Mutations in a helical minibinder against a Paenibacillus glycolipid-binding domain-containing protein

A tyrosine on a β-strand marked the site addressed on the glycolipid-binding domain-containing protein of Paenibacillus. It shared the strand surface with leucine, isoleucine and phenylalanine side chains and several charged residues. The binder, a 65-residue miniprotein, met this surface with its second and third helices.

Target sequence: MEKGGMMMTYDVIWKRLEGEGLEYCTVTLQPATVIQGKVICADADRCFVEYEVKCDAEGGTEEVVVCYHEEQKLRTLKLERDHQDRWTVNGVVREELTGAKDIDIGVTPSTNVLPIRRLQLEIGQCAEVMAAWICFPEFKVQPLLQSYEKTGDNTYIYRSIDSGYTARLQVDANGVAMNYEDQWSAL

Starting binder sequence: MTNEEAVKEINRLLDELPDTEDLKAWYDKFEAAYKYLDDEDKKLAIRALEERLKKYYEQKRREAQ

In silico complex, binder last:
């Protein structure tokens, strides 16, 4: 770790529990959060997803680039959020995303760290948030109402409010997912 | 790259993993070859990678003590 511009960067590798796949992810938390991941899907939906998430000093998502390789097609999304929580997707204003502070990339547990670190919940606290959600395989962006409840020092309950989907999360000391119930496990 | 060439490259990379100091560069090479594998070999490659990465991280934790 170098002095005078200290960076905290480490690697996480996730295995998909439902199907075959792995992700290699680099997480930088200082001076600002940057998440870079490469997702390999090896089962029926054979695909590769490469992404980068850059955050502002307050931990809100500022810029996202996602490249989705499916079969013989390459699709790209670029999202940007300004300081008024307004979003563009590929340069087009998306008013329905206004107020969201975090990206949620549907093929990785990496982005769950964003609300976890930003919200700074105490044990027993629950907060509702809206994410800019990239859903797969459609590769489209839409709002997603979520809640996070901190249940222990490194444990949370995640909920997608409209669907009722619920998952237990176990995280490391920095809030990065280690176990995401039935979906991902860190190696 | 043919499937046969990709299998050889994957095996070479898996053998190199214990000695790599730059895991990101190593994984980029792995992914580049992995894309050319057929479905059966992709599944085998992922399983082999998982086992080798577990050993790799265990080794790095011991060395950091």
């Amino acid at each position: 770790m170098e002095k005078g511009g200290m960076m905290m960067t480490y690697d996480v590798i996730w295995k998909r529990l439902e199907g075959e796949g792995l992700e290699y992810c680099t997480v930088t938390l200082q001076p600002a959060t940057v998440i870079q991941g490469k997702v390999i899907c090896a089962d029926a939906d054979r695909c590769f997803v490469e992404y980068e998430v850059k955050c502002d000093a307050e931990g809100g998502t500022e810029e996202v680039v996602v490249c989705y390789h499916e079969e013989q097609k390459l699709r790209t999304l670029k999202l940007e959020r300004d300081h008024q929580d307004r979003w563009t997707v590929n340069g087009v204003v998306r008013e329905e995303l206004t107020g969201a502070k975090d990206i949620d990339i549907g093929v990785t547990p990496s982005t769950n760290v964003l609300p976890i670190r930003r919200l700074q919940l105490e044990i027993g606290q629950c907060a509702e948030v809206m994410a800019a959600w990239i859903c797969f395989p459609e590769f489209k962006v839409q709002p997603l109402l979520q809640s996070y409840e901190k249940t222990g020092d490194n444990t949370y309950i995640y909920r997608s409010i409209d669907s009722g989907y619920t998952a237990r999360l176990q995280v490391d000391a920095n809030g990065v997912a280690m176990n995401y119930e039935d979906q991902w496990s860190a190696l | 790259m043919t499937n046969e060439e990709a299998v050889k490259e994957i095996n070479r990379l898996l053998d190199e993993l214990p000695d790599t100091e730059d895991l990101k560069a190593w994984y980029d090479k792995f992914e580049a070859a992995y894309k050319y594998l057929d479905d059966e070999d992709k599944k085998l490659a992922i399983r082999a990678l998982e086992e080798r990465l577990k050993k790799y991280y265990e080794q790095k934790r011991r060395e950091a003590q």

All structures and effects on binding came from computational prediction, and none was measured. Each design was made from the running best, initially the starting binder, and compared with it.

Design 1. Y27D replaced a helix 2 tyrosine that rested against target Y24. Predicted affinity was lower. The binder could no longer be placed with confidence, so its new contacts were unknown. A short, charged aspartate was probably a poor substitute for a ring beside an aromatic neighbour.

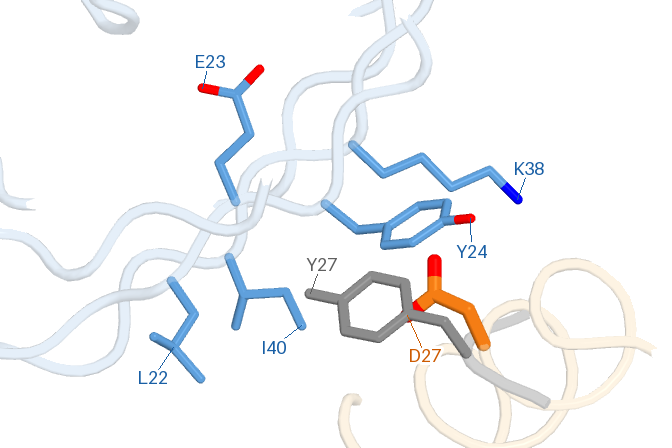
Y27D laid onto the earlier pose, with the old side chain in gray, the new one in orange, and target L22, E23, Y24, K38 and I40 in blue. Here and below, any dashes link polar atoms that lie close in one sampled model; some don't hold up in repeat predictions, and the text doesn't count them.

Design 2. L53N altered a helix 3 leucine in contact with target I13 and L187. The mutation lowered predicted affinity and left no reliable binding arrangement. Asparagine is close to leucine in size, which suggested that its polar amide was the difficulty between two aliphatic partners.

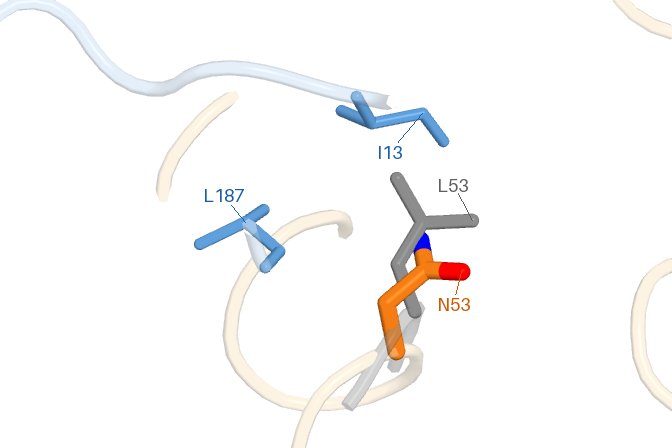
L53N laid onto the earlier pose, with target I13 and L187.

Design 3. Y34R exchanged the helix 2 tyrosine lying against target I40 for arginine. Predicted affinity fell, and the binder's position became uncertain. A flexible, charged side chain presumably covered the isoleucine less well than a flat ring had.

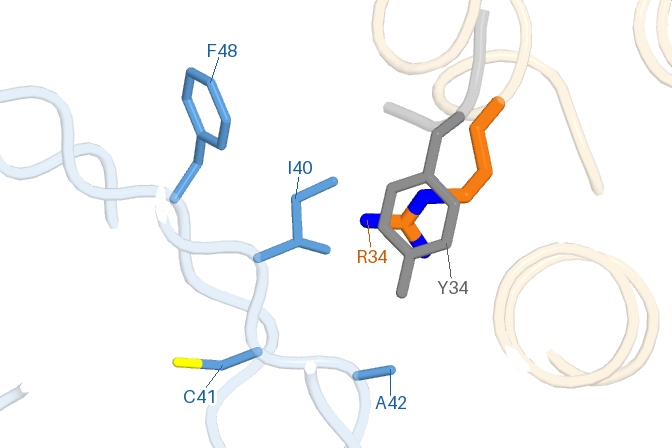
Y34R with target I40, C41, A42 and F48.

Design 4. E50L removed a helix 3 glutamate that touched target K15 and L187 and formed a salt bridge with the lysine. The design had lower predicted affinity and no dependable pose. Leucine could offer nonpolar contact but no countercharge, making loss of the salt bridge the likely cause.

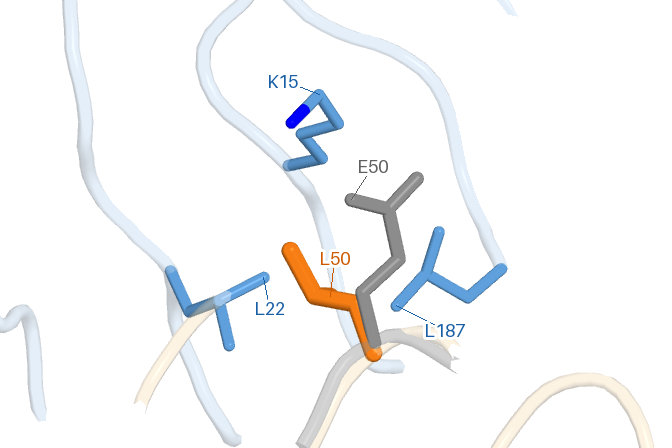
Binder E50L laid onto the earlier pose, with target K15, L22 and L187.

Design 5. Y34Q put glutamine in place of the tyrosine on target I40. Predicted affinity was again lower, with no trustworthy placement of the binder. Since both neutral glutamine and charged arginine fell short, the missing ring seemed a better explanation than charge alone.

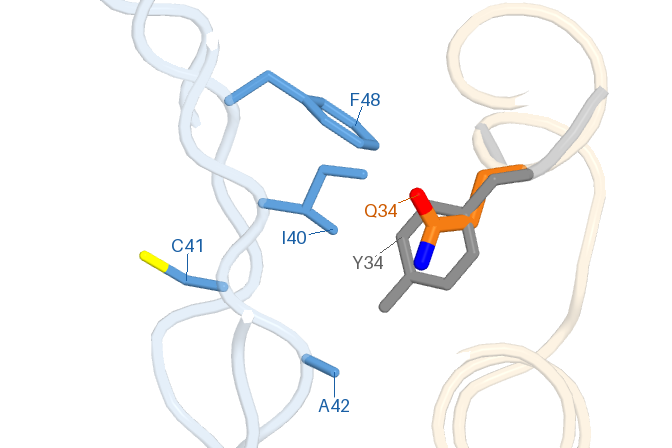
Y34Q laid onto the earlier pose, with target I40, C41, A42 and F48.

Design 6. Y27V and K43W changed the tyrosine on target Y24 and a helix 3 lysine against target E20. Predicted affinity stayed about the same, and neither mutation was kept. The binder adopted a different pose, in which V27 met target K15 and L22 while W43 had no consistent partner. This did not show that valine could replace tyrosine in the original arrangement, and the two mutations' effects could not be separated.

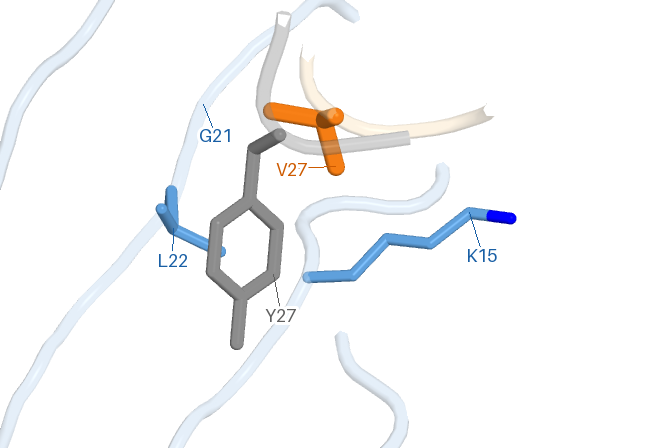
Y27V with target K15, G21 and L22, the old binder laid onto the new pose.

Design 7. D19G replaced a helix 1 aspartate that had no persistent contact with the target. Predicted affinity was much higher, and this design became the running best. G19 also lacked a target partner. Elsewhere, binder I46 gained contact with target A42, and binder E50 lost contact with target L187. These small changes did not explain so large a gain. Glycine permits unusual backbone angles and may have eased the turn into helix 2.

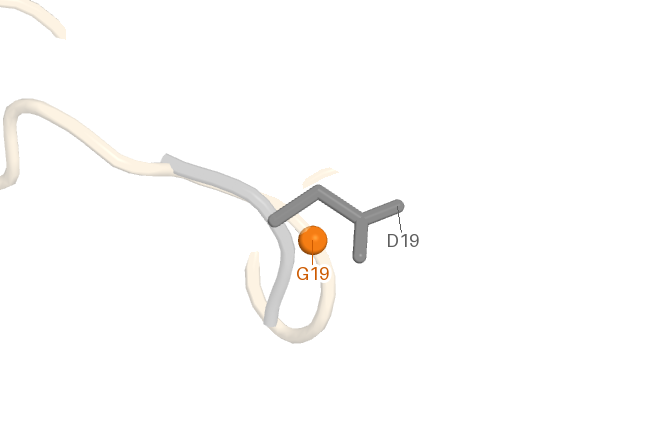
D19G, with no target residue near enough to be drawn.

Design 8. K24F and I46Y were introduced together. Binder K24, in helix 2, touched target Y24, made a backbone hydrogen bond to it, and sat near the like charge of target K38. Binder I46, in helix 3, nestled among target E20, G21, L22, I40, C41 and A42. Predicted affinity was far lower. F24 reached target Y24, Q36, G37 and K38 but lacked the hydrogen bond. Y46 hydrogen-bonded to the backbone of target G21 but gave up I40 and C41. Tyrosine may have been too bulky there, although neither mutation was tested alone.

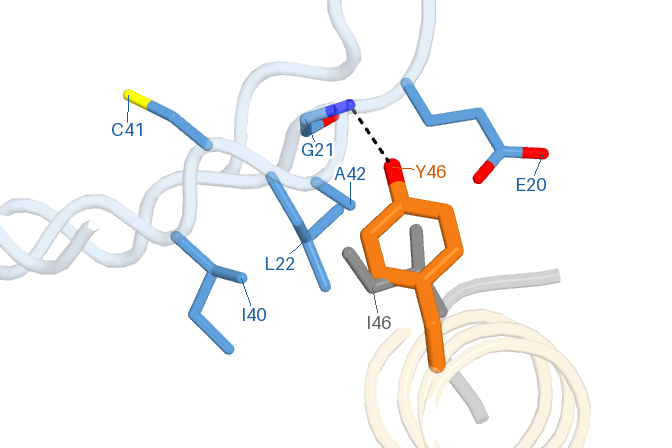
I46Y with target E20, G21, L22, I40, C41 and A42.

Design 9. Y27P substituted proline for the tyrosine against target Y24. The result was lower predicted affinity. P27 still touched target Y24 and added K38, but binder K24 lost its backbone hydrogen bond to target Y24. Proline lacks an amide hydrogen and may have distorted helix 2, besides removing the aromatic surface.

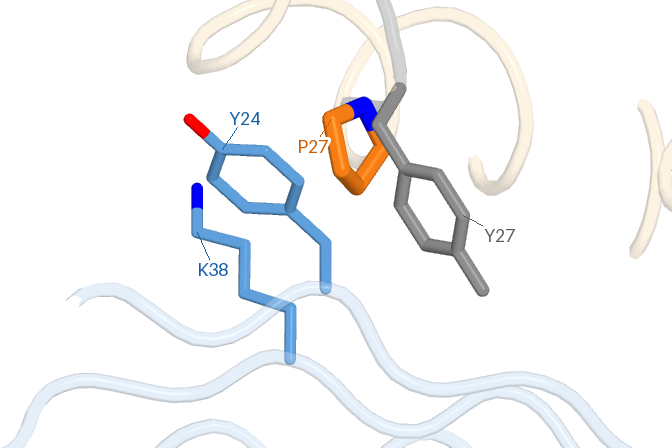
Y27P with target Y24 and K38, the old binder laid onto the new pose.

Design 10. R47Y replaced a helix 3 arginine that lay against target E20, a loop residue, and formed a salt bridge with it. Predicted affinity declined. Y47 found no lasting partner, and other contacts rearranged, with binder E31 no longer packing against target K38 and F48. The charge pair had probably helped hold the binder in register.

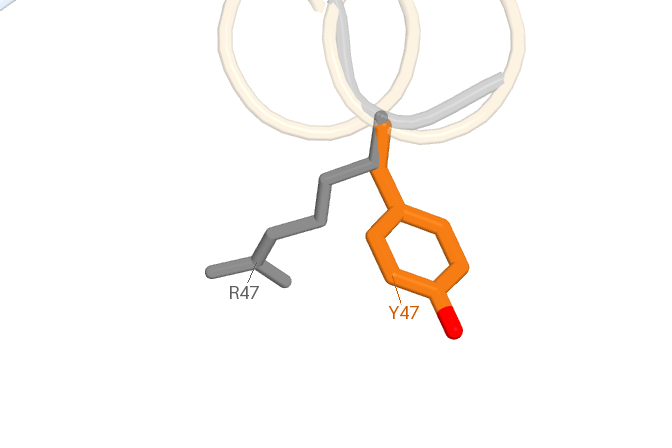
R47Y with the old binder laid onto the new pose and no target residue near enough to be drawn.

Design 11. E50G removed the binder side chain that ran alongside target K15 and paired with its charge. Predicted affinity dropped sharply, and no credible pose emerged. Together with E50L, this pointed to a need for the carboxylate, and glycine may also have destabilized helix 3.

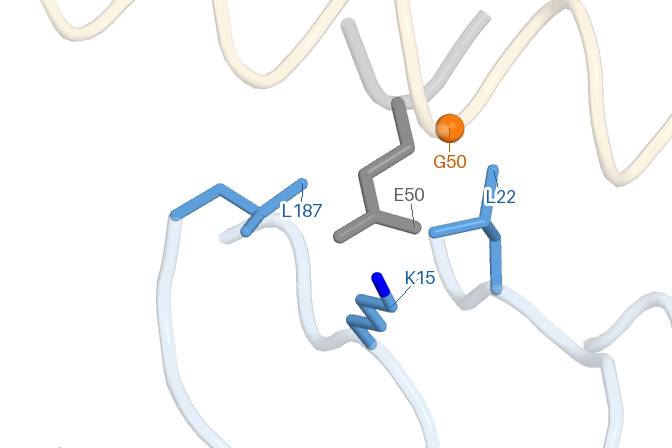
Binder E50G with target K15, L22 and L187.

Design 12. I46V shortened by one carbon the isoleucine seated between target segments E20–L22 and I40–A42. Predicted affinity was far lower. V46 retained target E20, G21, L22 and A42 but no longer reached I40 or C41. Tyrosine had lost the same contacts, suggesting that this spot required isoleucine's particular shape as well as nonpolar character.

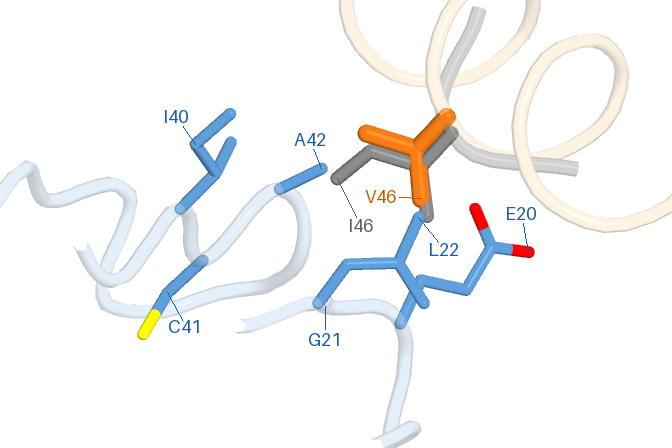
I46V with target E20, G21, L22, I40, C41 and A42.

Design 13. E31M changed a helix 2 glutamate that touched target K38 and F48, formed a salt bridge with that lysine, and lay near the like charge of target E50. Predicted affinity rose greatly, and the design, carrying D19G and E31M, became the running best. M31 lay against target K38, I40 and F48. Binder Y27 gained contact with target K38 and a hydrogen bond to its backbone, and binder Y34 reached target F48, although binder K24 lost its backbone hydrogen bond. Better nonpolar packing and relief of repulsion apparently outweighed the lost salt bridge.

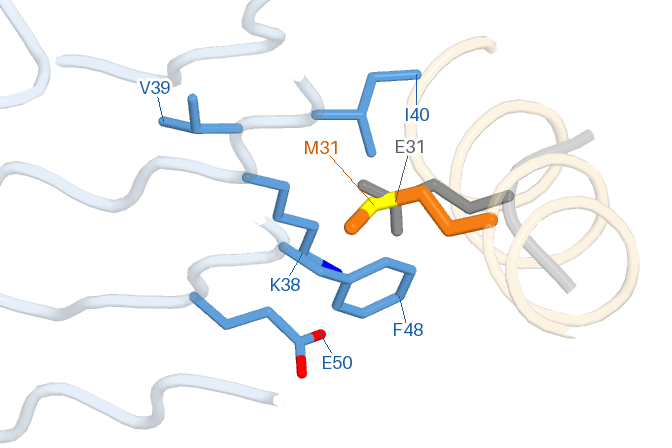
E31M with target K38, V39, I40, F48 and E50.

Design 14. K54E reversed the charge of a helix 3 lysine that touched target L187 and sat close to target K15. Predicted affinity was essentially unchanged, so the mutation was not carried forward. E54 kept the contact with target L187 and formed a salt bridge with K15, while binder Y57 lost a hydrogen bond to target D11. The new pair may have added little because binder E50 already offered that lysine a countercharge.

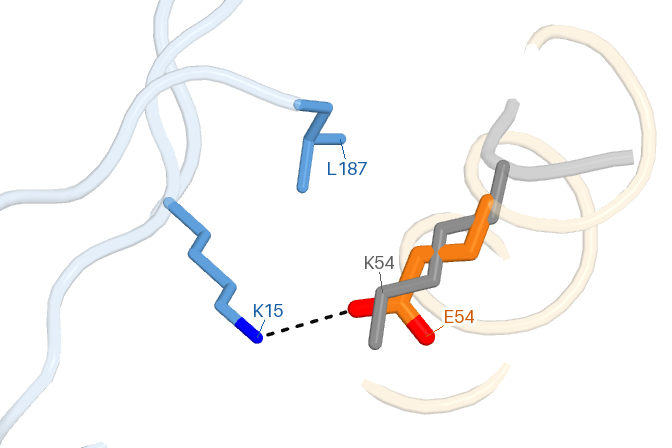
K54E with target K15 and L187.

Design 15. L23Y enlarged a helix 2 leucine that leaned on target Y24. A large fall in predicted affinity followed. Y23 only grazed target Y24, the pose shifted, and hydrogen bonds were lost from binder Y27 to the target K38 backbone and from binder Y57 to target D11. The larger ring probably could not occupy the leucine's place without displacing the binder.

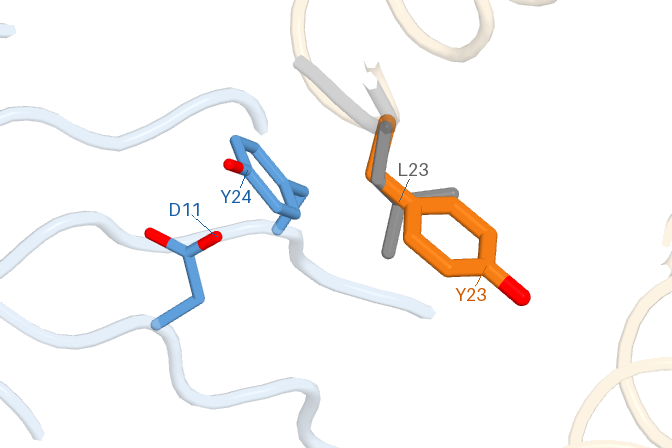
L23Y with target D11 and Y24.

Design 16. L49A and Y57L altered helix 3, where L49 touched target L22, and Y57 rested on target I13 and hydrogen-bonded to target D11. Predicted affinity was higher, and both mutations entered the running best. A49 made only marginal contact with target L22, while L57 settled against target L187. Binder Y27 gained a hydrogen bond to the target L22 backbone and binder F30 met target I40, though binder I46 lost target A42. Smaller side chains may have let helix 2 seat more closely, but neither mutation could be credited alone.

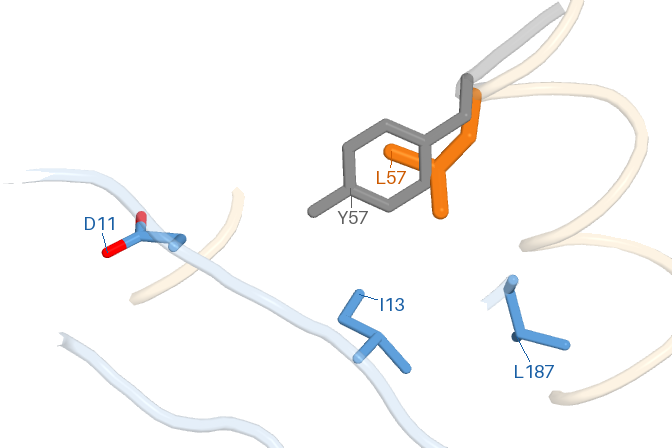
Y57L with target D11, I13 and L187.

Design 16 was the best overall. It carried D19G, E31M, L49A and Y57L, had a confidently modelled interface, and showed far higher predicted affinity than the starting binder.

Final binder sequence: MTNEEAVKEINRLLDELPGTEDLKAWYDKFMAAYKYLDDEDKKLAIRAAEERLKKYLEQKRREAQ

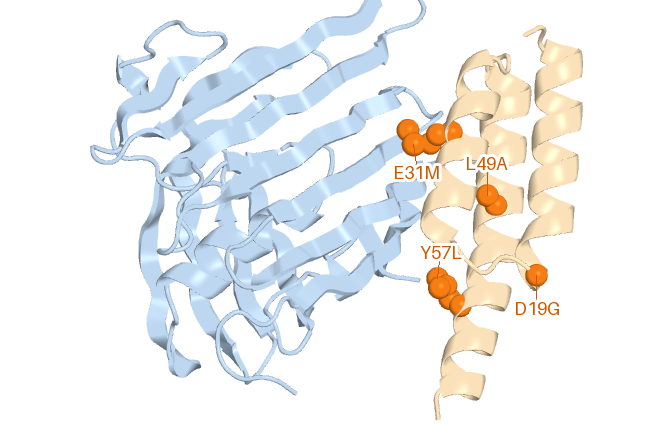
The final complex, with the target in pale blue, the binder in pale orange, and side chains that differ from the start as orange spheres.

The predictions favored a largely nonpolar face on binder helix 2: leucine at 23 and tyrosine at 27 against target Y24, and methionine at 31 and an aromatic ring at 34 over target I40 and F48. On helix 3, they favored isoleucine at 46 between target L22 and I40, and a nonpolar residue at 53 on target I13. Charge was preferred where binder R47 met target E20 and binder E50 met target K15. Glycine was favored at 19, outside the interface, as was the combination of alanine at 49 and leucine at 57. The predictions argued against polar replacements at binder positions 34 and 53, aspartate or proline at 27, a bulky ring at 23, resizing residue 46, and removing the charge at 47 or 50. Salt bridges were not favored everywhere: an added one at 54 brought no predicted gain, and nonpolar packing served better at 31.